Mutating a nanobody against a peptidase S24 domain protein

The target is a peptidase S24/S26A/S26B/S26C domain-containing protein from Gammaproteobacteria.

Target sequence: MKVDIIASAPPVSPPCQALPVQLTAVPCGFPSPAEDFTDRNLDLNEHLIAHPSATYFVRASGRSLSGRGIHDGDLLIVDRSITPKDGAIVIAAINGELACKIFDLKNRQFLSDNPDFPPIPVPDELDVVIEGVVTHAVHYLEPR

Starting nanobody, numbered sequentially along the chain: EVQLVESGGGLVQAGGSLRLSCVASGIISSDSTMAWYRQPPGNERDWVATIGRFYRSYADSVKGRFTVSRDNAKNTLYLQMNSLEPEDTATYYCWDPDLDIWGQGTLVTVSS

Predicted starting complex, target first:
């Protein structure tokens, strides 16, 4: 999956902009009994961005990670400071271009969620540069 | 008990280079993740670089100028800093996230 960098997070936390959050889950199918939540307000910057100085945003292109809930046109929140665990979704430079891949730490390779894209092995003598771990994907349901 | 000791800090002119070392006093796995952080004067500690089993990661502000490496035979983590800028002035720390231990820090001052 190709990605394009579109912005960086501010190096310092922006002012808090807490907005209302629904205390109970909104059913998408049949109505269900509501459950209470204690958090009445939500600031998306605090919620989504743990390390502002290490965080940047990319636009996803393609479908190779749709099985992981990442779709064409999604905004990805990327944190460079997070240590990638096995199976993490990462941004890496592959053949001189930024790509979004599944990090196969155990087998020293990058995967996609698409059989048309074979695993990309990392040579034993080389370390790759990881450009960050994808923490969130924002899927746009209304036209931007 | 494992201890991390940074060294190699000092005063350097802008555009210069410096190599930091972080020596571990105990057994560190060759597959372990190690990191460099820095704390500019009067600011919070910022992530700089990470080295893992077969990967490296860099903060955007240091990419292309800094290189992290290690020598597992010496239990030593390195940070090669090139093209230093006054904004790189900070106390530099190494960190082992698996053991949750920090070094004491080494001061780097970049003058214009």
């Amino acid at each position: 999956m190709k990605v394009d960098i579109i912005a960086s997070a501010p190096p310092v936390s922006p002012p808090c902009q807490a907005l209302p959050v629904q205390l109970t889950a909104v059913p998408c199918g049949f109505p269900s009994p509501a459950e209470d939540f204690t958090d009445r307000n939500l600031d998306l910057n605090e919620h989504l961005i743990a390390h502002p100085s290490a965080t940047y945003f990319v636009r996803a292109s393609g479908r190779s990670l749709s099985g992981r809930g990442i779709h064409d046109g999604d905004l990805l929140i990327v944190d460079r400071s997070i240590t990638p665990k096995d199976g993490a979704i990462v941004i890496a430079a592959i053949n001189g271009e930024l790509a979004c891949k599944i990090f196969d730490l155990k087998n020293r390779q990058f995967l996609s969620d698409n059989p048309d894209f074979p695993p990309i092995p990392v040579p034993d003598e080389l370390d790759v540069v990881i450009e960050g771990v994808v923490t969130h994907a924002v899927h746009y349901l209304e036209p931007r | 008990e494992v201890q991390l000791v940074e060294s190699g800090g000092g005063l350097v002119q802008a555009g210069g280079s410096l190599r930091l070392s972080c020596v571990a006093s105990g057994i560190i796995s060759s597959d372990s993740t190690m990191a460099w952080y820095r704390q500019p004067p009067g600011n919070e500690r910022d992530w700089v670089a990470t080295i893992g089993r077969f990967y490296r990661s860099y903060a955007d502000s240091v990419k292309g100028r800094f290189t992290v490496s290690r020598d597992n035979a010496k239990n030593t983590l390195y940070l090669q800093m090139n093209s230093l800028e006054p904004e790189d002035t900070a106390t530099y720390y190494c960190w082992d996230p698996d053991l949750d231990i920090w070094g004491q820090g080494t001061l780097v001052t970049v003058s214009s």

All structures and binding effects described here are computed predictions, not measurements.

1. The first variant changes nanobody Thr33 to Phe and Tyr55 to Phe. Thr33, in CDR1, grazes target Thr83, while Tyr55, in CDR2, rests against target Pro84, Phe103 and Ile130. The result is a predicted loss, and the complex can no longer be modelled with confidence. Either the added bulk at 33 or the missing hydroxyl at 55 could be responsible. The starting design remains the parent sequence.

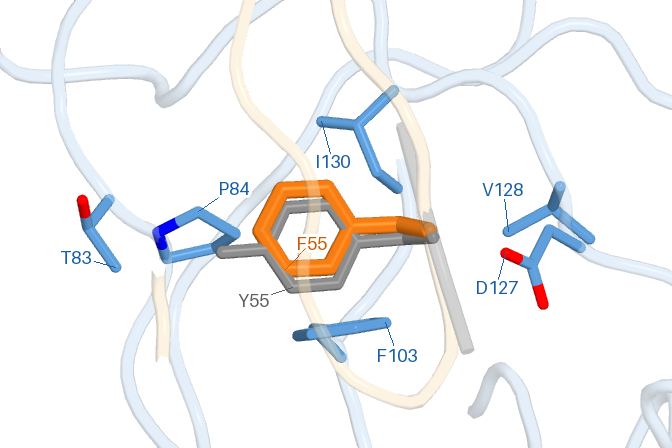
Tyr55 to Phe, laid onto the earlier design's pose near target Pro84, Phe103 and Ile130, with the old side chain gray, the new one orange and target residues blue. The close-ups each come from a single predicted structure, whose polar contacts are dashed; some don't hold up in repeat predictions, and the text doesn't count them.

2. Nanobody Arg56 to Lys is paired with Pro97 to Glu. Arg56, in CDR2, forms a salt bridge with target Asp127 and backbone hydrogen bonds with target Val128 and Ile130. Pro97, in CDR3, has no lasting contact. A predicted gain makes this the parent sequence. Lys56 gives up the salt bridge but keeps the backbone bonds, Glu97 hydrogen-bonds to target Thr83, and nanobody Phe54 now packs against target Val128. The new CDR3 contact may supply the benefit, although neither mutation is tested alone.

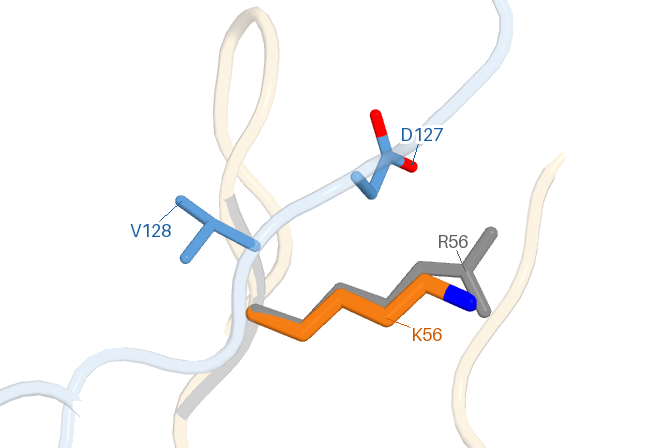
Arg56 to Lys, beside target Asp127 and Val128.

3. Two CDR2 rings are replaced, Phe54 to His and Tyr55 to Leu. Phe54 lies among target Phe103, Leu105, Arg108, Val122 and Val128, and Tyr55 covers the adjoining surface around target Pro84 and Ile130. The predicted loss is large, and no reliable complex emerges. Smaller side chains probably cover this mostly hydrophobic patch poorly, and histidine also brings polarity.

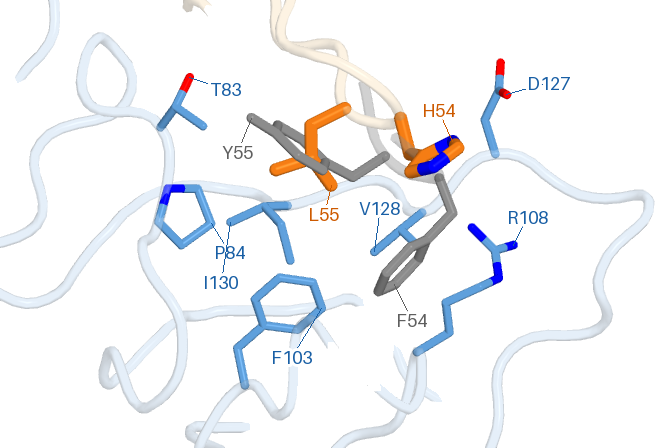
Phe54 to His and Tyr55 to Leu, near target Pro84, Phe103, Arg108 and Ile130.

4. With the parent sequence unchanged, nanobody Phe54 to Ile is combined with Tyr58 to Phe. Phe54 occupies the pocket around target Phe103 and Leu105, whereas Tyr58, also in CDR2, only brushes target Arg80 and Val129. A large predicted loss follows, with the binding arrangement uncertain. Branched isoleucine may be a poor substitute for a flat ring, though the hydroxyl removed at 58 could also matter.

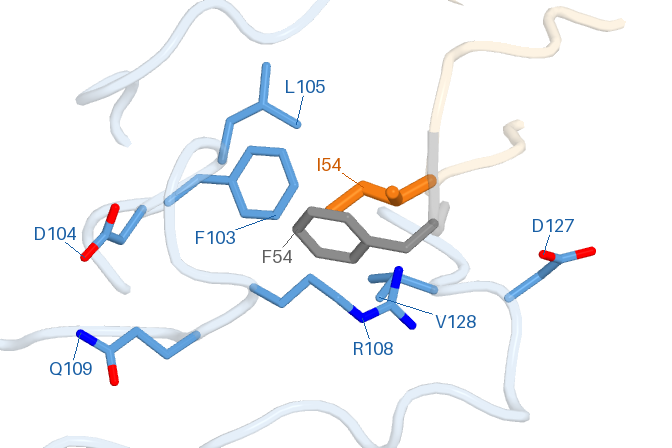
Phe54 to Ile, near target Phe103, Leu105 and Arg108.

5. The same nanobody positions, one in the pocket and one lightly touching target Arg80 and Val129, now take Phe54 to Tyr and Tyr58 to Gln. This too gives a large predicted loss and no dependable structure. The pocket may lack a partner for the tyrosine hydroxyl, or position 58 may need its ring.

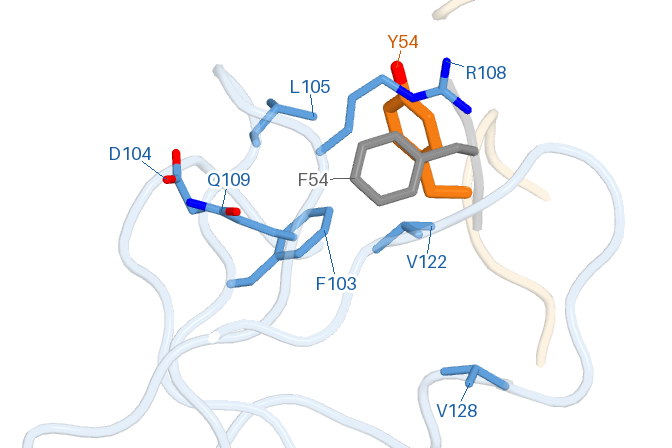
Phe54 to Tyr, near target Phe103, Leu105 and Val122.

6. Nanobody Tyr55 to Trp accompanies Glu97 to Asn. Tyr55 contacts target Pro84, Phe103, Val128 and Ile130, and Glu97 hydrogen-bonds to target Thr83. Predicted binding is essentially unchanged, so the parent sequence stays. Trp55 reaches target Thr83 but leaves Val128, the shorter Asn97 loses steady contact, and nanobody Lys63 packs against target Glu131. These shifts may roughly cancel.

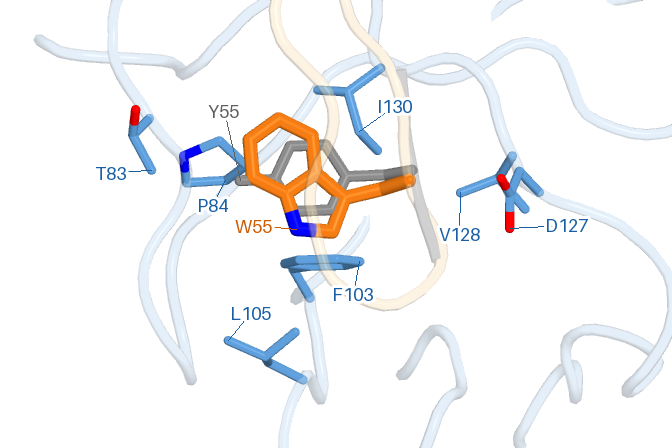
Tyr55 to Trp, near target Thr83, Pro84, Phe103 and Ile130.

7. Nanobody Phe54 to Trp is made alone, in the pocket lined by target Phe103, Leu105, Arg108, Val122 and Val128. It brings a predicted gain and is carried forward. Trp54 keeps all those contacts and hydrogen-bonds to the backbone of target Leu105, while nanobody Arg53 loses its own bond to that backbone. Tryptophan probably suits the site because it offers both a broad hydrophobic face and a ring NH donor.

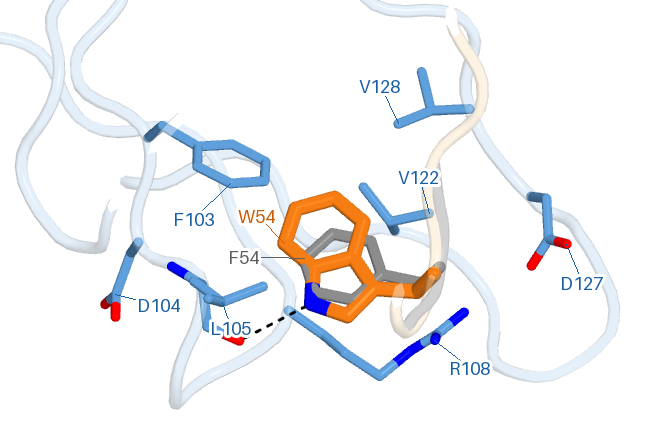
Phe54 to Trp, near target Phe103, Leu105, Arg108 and Val122.

8. The mutation Tyr58 to Met replaces a nanobody ring that, in the current parent sequence, packs against target Val129. The outcome is a predicted loss. Met58 leaves Val129 and only skims target Arg80, suggesting that a flexible chain covers this strand residue less well than tyrosine does.

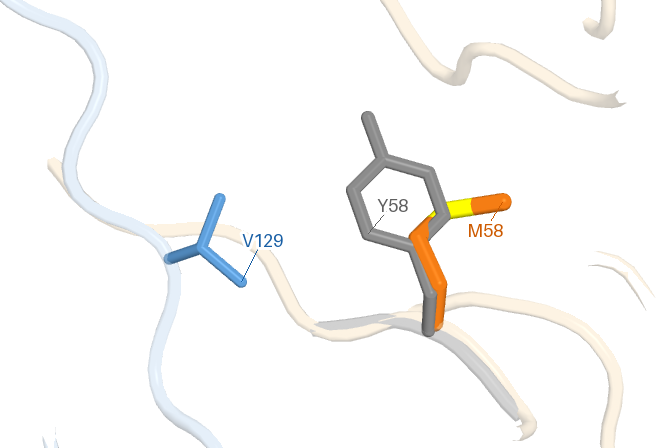
Tyr58 to Met, beside target Val129.

9. Nanobody Lys56 to Glu reverses a charge. Lys56 lies against target Asp127, with its backbone bonded to target Val128 and Ile130. The model predicts a loss. The backbone bonds survive, but Glu56 places a negative charge near Asp127, so repulsion is the likely cause.

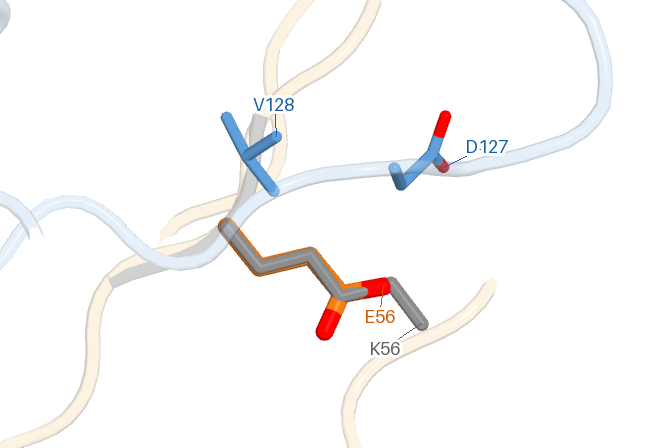
Lys56 to Glu, beside target Asp127 and Val128.

10. Nanobody Trp54 to Asp is joined by Lys56 to His. Trp54 fills the pocket at target Phe103 and Leu105, and Lys56 neighbours target Asp127. There is a large predicted loss, with no trustworthy placement of the nanobody. A small, charged aspartate is plausibly ill suited to hydrophobic surroundings, though histidine may contribute by removing most of the positive charge at 56.

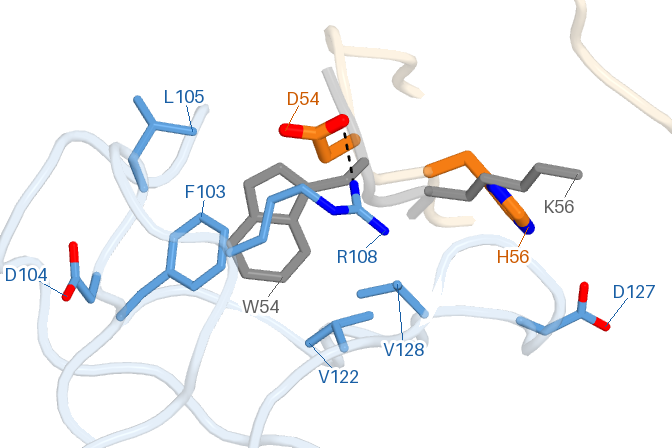
Trp54 to Asp and Lys56 to His, near target Phe103, Leu105 and Asp127.

11. The next mutations are nanobody Tyr55 to His and Glu97 to Phe. Tyr55 rests on target Pro84, Phe103 and Ile130, and Glu97 bonds to target Thr83. Together they produce a large predicted loss and leave the complex unresolved. Histidine offers less hydrophobic surface and phenylalanine cannot make the hydrogen bond, so either may be at fault.

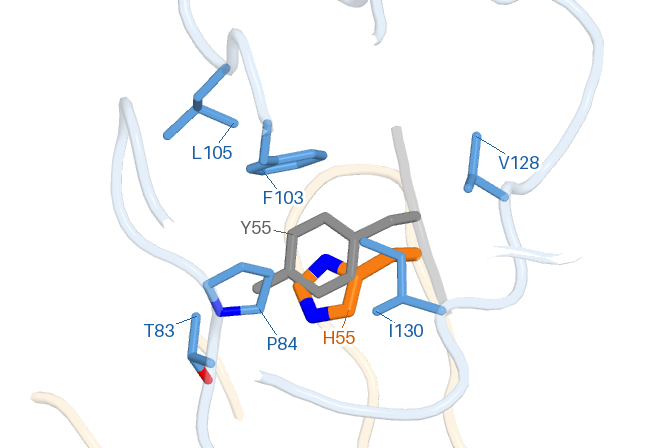
Tyr55 to His, near target Pro84, Phe103 and Ile130.

12. In CDR2, Ile51 to Met is paired with Ser57 to Asn. Ile51 has only marginal contact with target Asp127, while Ser57 hydrogen-bonds to the backbone of target Ile130. A large loss is predicted. Met51 stays marginal, Asn57 bonds to the backbone of target Arg80 instead, and nanobody Glu97 loses hold of target Thr83. The new polar partner may pull the interface out of alignment, but an internal effect of Met51 cannot be excluded.

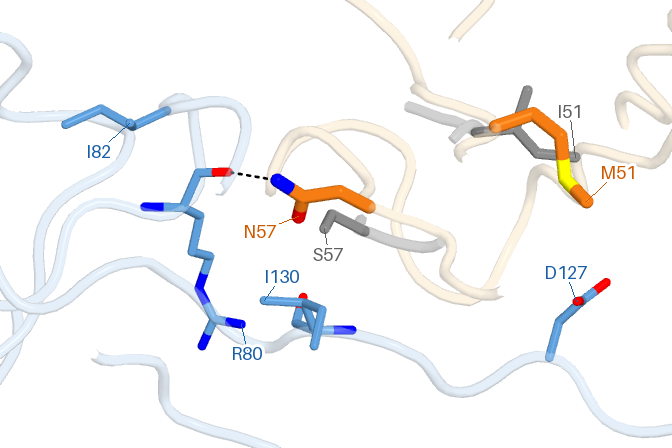
Ile51 to Met and Ser57 to Asn, near target Arg80, Asp127 and Ile130.

13. Nanobody Ile51 to Pro comes with Tyr55 to Ile. Ile51 grazes target Asp127, and Tyr55 contacts target Pro84, Phe103 and Ile130. The variant shows a large predicted loss. Ile55 keeps those partners, but nanobody Trp54, Ser57 and Glu97 lose their hydrogen bonds to target Leu105, Ile130 and Thr83, respectively. Nanobody Pro51 and Thr33 now bond to target Thr83, and framework Asp46 and Trp47 meet target Ser53. Such widespread change suggests a shifted binding mode, perhaps because proline distorts the base of CDR2.

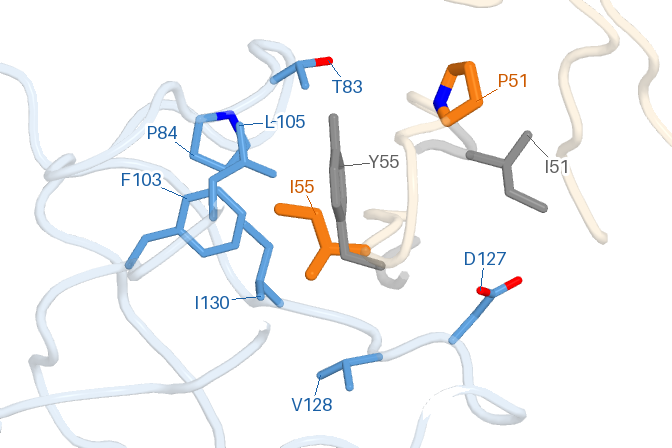
Ile51 to Pro and Tyr55 to Ile, near target Thr83, Pro84, Phe103 and Ile130.

14. Nanobody Ser57 to Phe replaces the small residue bonded to the backbone of target Ile130. This single mutation causes a large predicted loss, and no convincing complex forms in the model. A rigid ring is probably too bulky for the space.

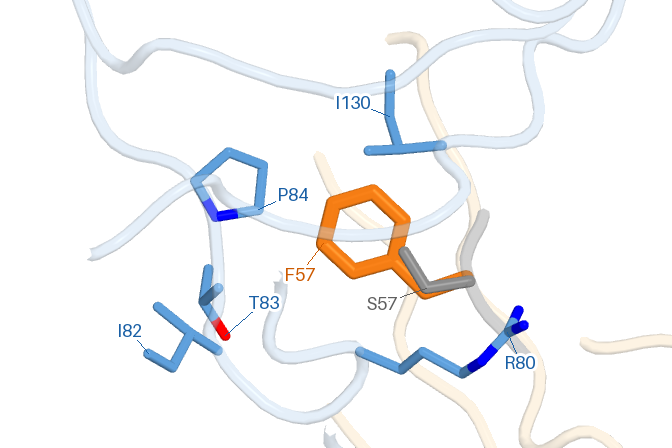
Ser57 to Phe, near target Ile82, Pro84 and Ile130.

15. Nanobody Thr33 to Ala is combined with Ser57 to Met. Thr33 lightly touches target Thr83, and Ser57 bonds to the backbone of target Ile130. The pair yields a predicted gain and enters the parent sequence. Ala33 remains peripheral, while Met57 trades the hydrogen bond for packing against target Pro84 and Ile130. Nanobody Glu97 also loses its bond to target Thr83. Flexible, nonpolar methionine may fit where a ring cannot, although Ala33 could share the credit.

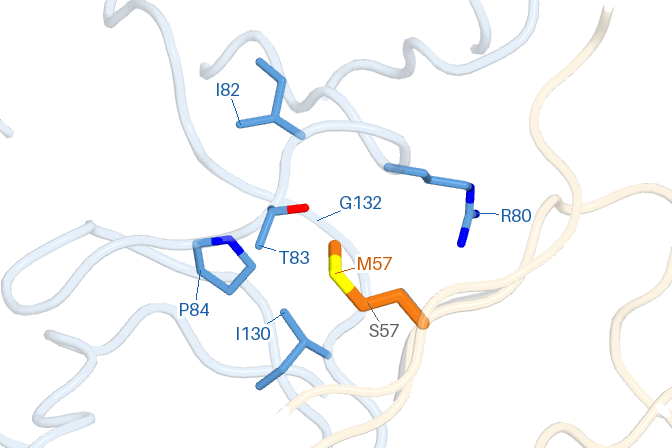
Ser57 to Met, near target Ile82, Pro84 and Ile130.

16. Nanobody Tyr55 to Trp is now made alone, where tyrosine contacts target Pro84, Phe103, Leu105 and Ile130. The change amounts to a predicted loss. Trp55 gains target Thr83 but leaves Leu105 and Ile130, and nanobody Trp54 loses contact with target Phe110. Nanobody Met57 reaches target Arg80 and Glu97 forms a salt bridge with target Lys85, evidently without compensating. Tryptophan, tolerated in variant 6, may fit less well now that its neighbours at 54 and 57 are larger.

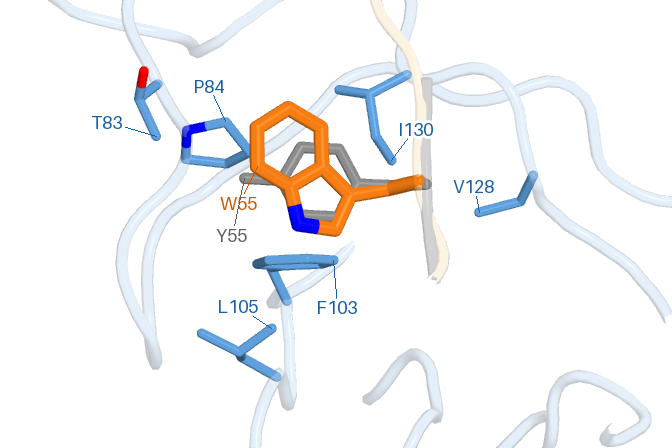
Tyr55 to Trp, near target Thr83, Phe103, Leu105 and Ile130.

17. Nanobody Trp54 to Phe and Lys56 to Arg restore two starting residues. Trp54 fills its pocket as far as target Phe110 and bonds to target Leu105, while Lys56 makes backbone bonds with target Val128 and Ile130. The predicted effect is neutral, and the parent sequence is retained. Phe54 loses the Phe110 contact and the Leu105 bond but makes a backbone bond with target Val128. Nanobody Arg53 bonds to target Leu105 again, and Arg56 recovers the salt bridge with target Asp127. These polar contacts may offset the smaller ring.

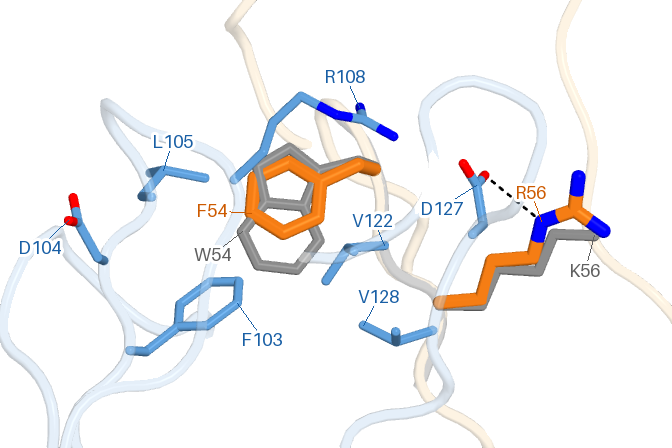
Trp54 to Phe and Lys56 to Arg, near target Phe103, Leu105 and Asp127.

18. Nanobody Met34 to Leu is paired with Arg53 to Lys. Met34, in CDR1, has no persistent target contact, and Arg53, in CDR2, brushes target Leu105 and Lys106. The outcome is a predicted gain, and both mutations are kept. Leu34 stays clear of the target, Lys53 only grazes target Leu105, and nanobody Glu97 regains its hydrogen bond to target Thr83. The mutated residues' own contacts do not explain the gain, so the effect may be indirect.

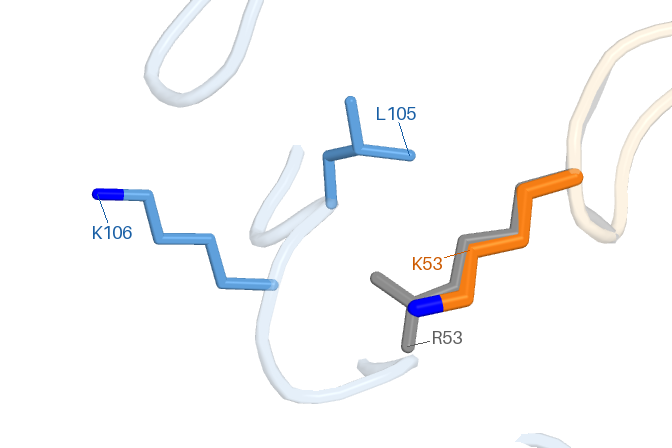
Arg53 to Lys, beside target Leu105 and Lys106.

Variant 18 is the best design overall, with a confidently modelled interface and a large predicted gain over the start. It carries Ala33, Leu34, Lys53, Trp54, Lys56, Met57 and Glu97.

Final sequence: EVQLVESGGGLVQAGGSLRLSCVASGIISSDSALAWYRQPPGNERDWVATIGKWYKMYADSVKGRFTVSRDNAKNTLYLQMNSLEPEDTATYYCWDEDLDIWGQGTLVTVSS

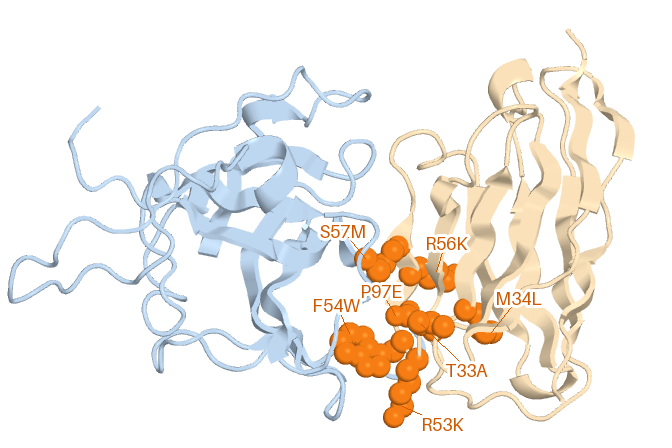
The whole final complex, with the target pale blue, the nanobody pale orange and side chains that differ from the start as orange spheres.

The predictions favor a binder whose CDR2 runs along the target strand from Val128 to Ile130 and covers the hydrophobic patch beside it. Nanobody position 54 calls for a large hydrophobic ring, preferably tryptophan, which packs around target Phe103 and bonds to target Leu105. Tyrosine is favored at 55, over target Pro84 and Ile130, and at 58, over target Val129. Position 56 suits lysine or arginine beside target Asp127, and 57 accommodates methionine against target Ile82, Pro84 and Ile130.

Around this core, nanobody Glu97 bonds to target Thr83. In the unmutated framework, Trp47 packs against target Arg80 and Ser81, while Asp60 and Lys63 form salt bridges with target Arg80 and Glu131, respectively.

Single mutations argue against a negative charge at nanobody position 56, a bulky ring at 57, methionine at 58 and, in the later parent sequence, tryptophan at 55. Smaller or more polar residues at 54 and 55, and proline at 51, also look unfavorable, though that evidence comes only from paired mutations.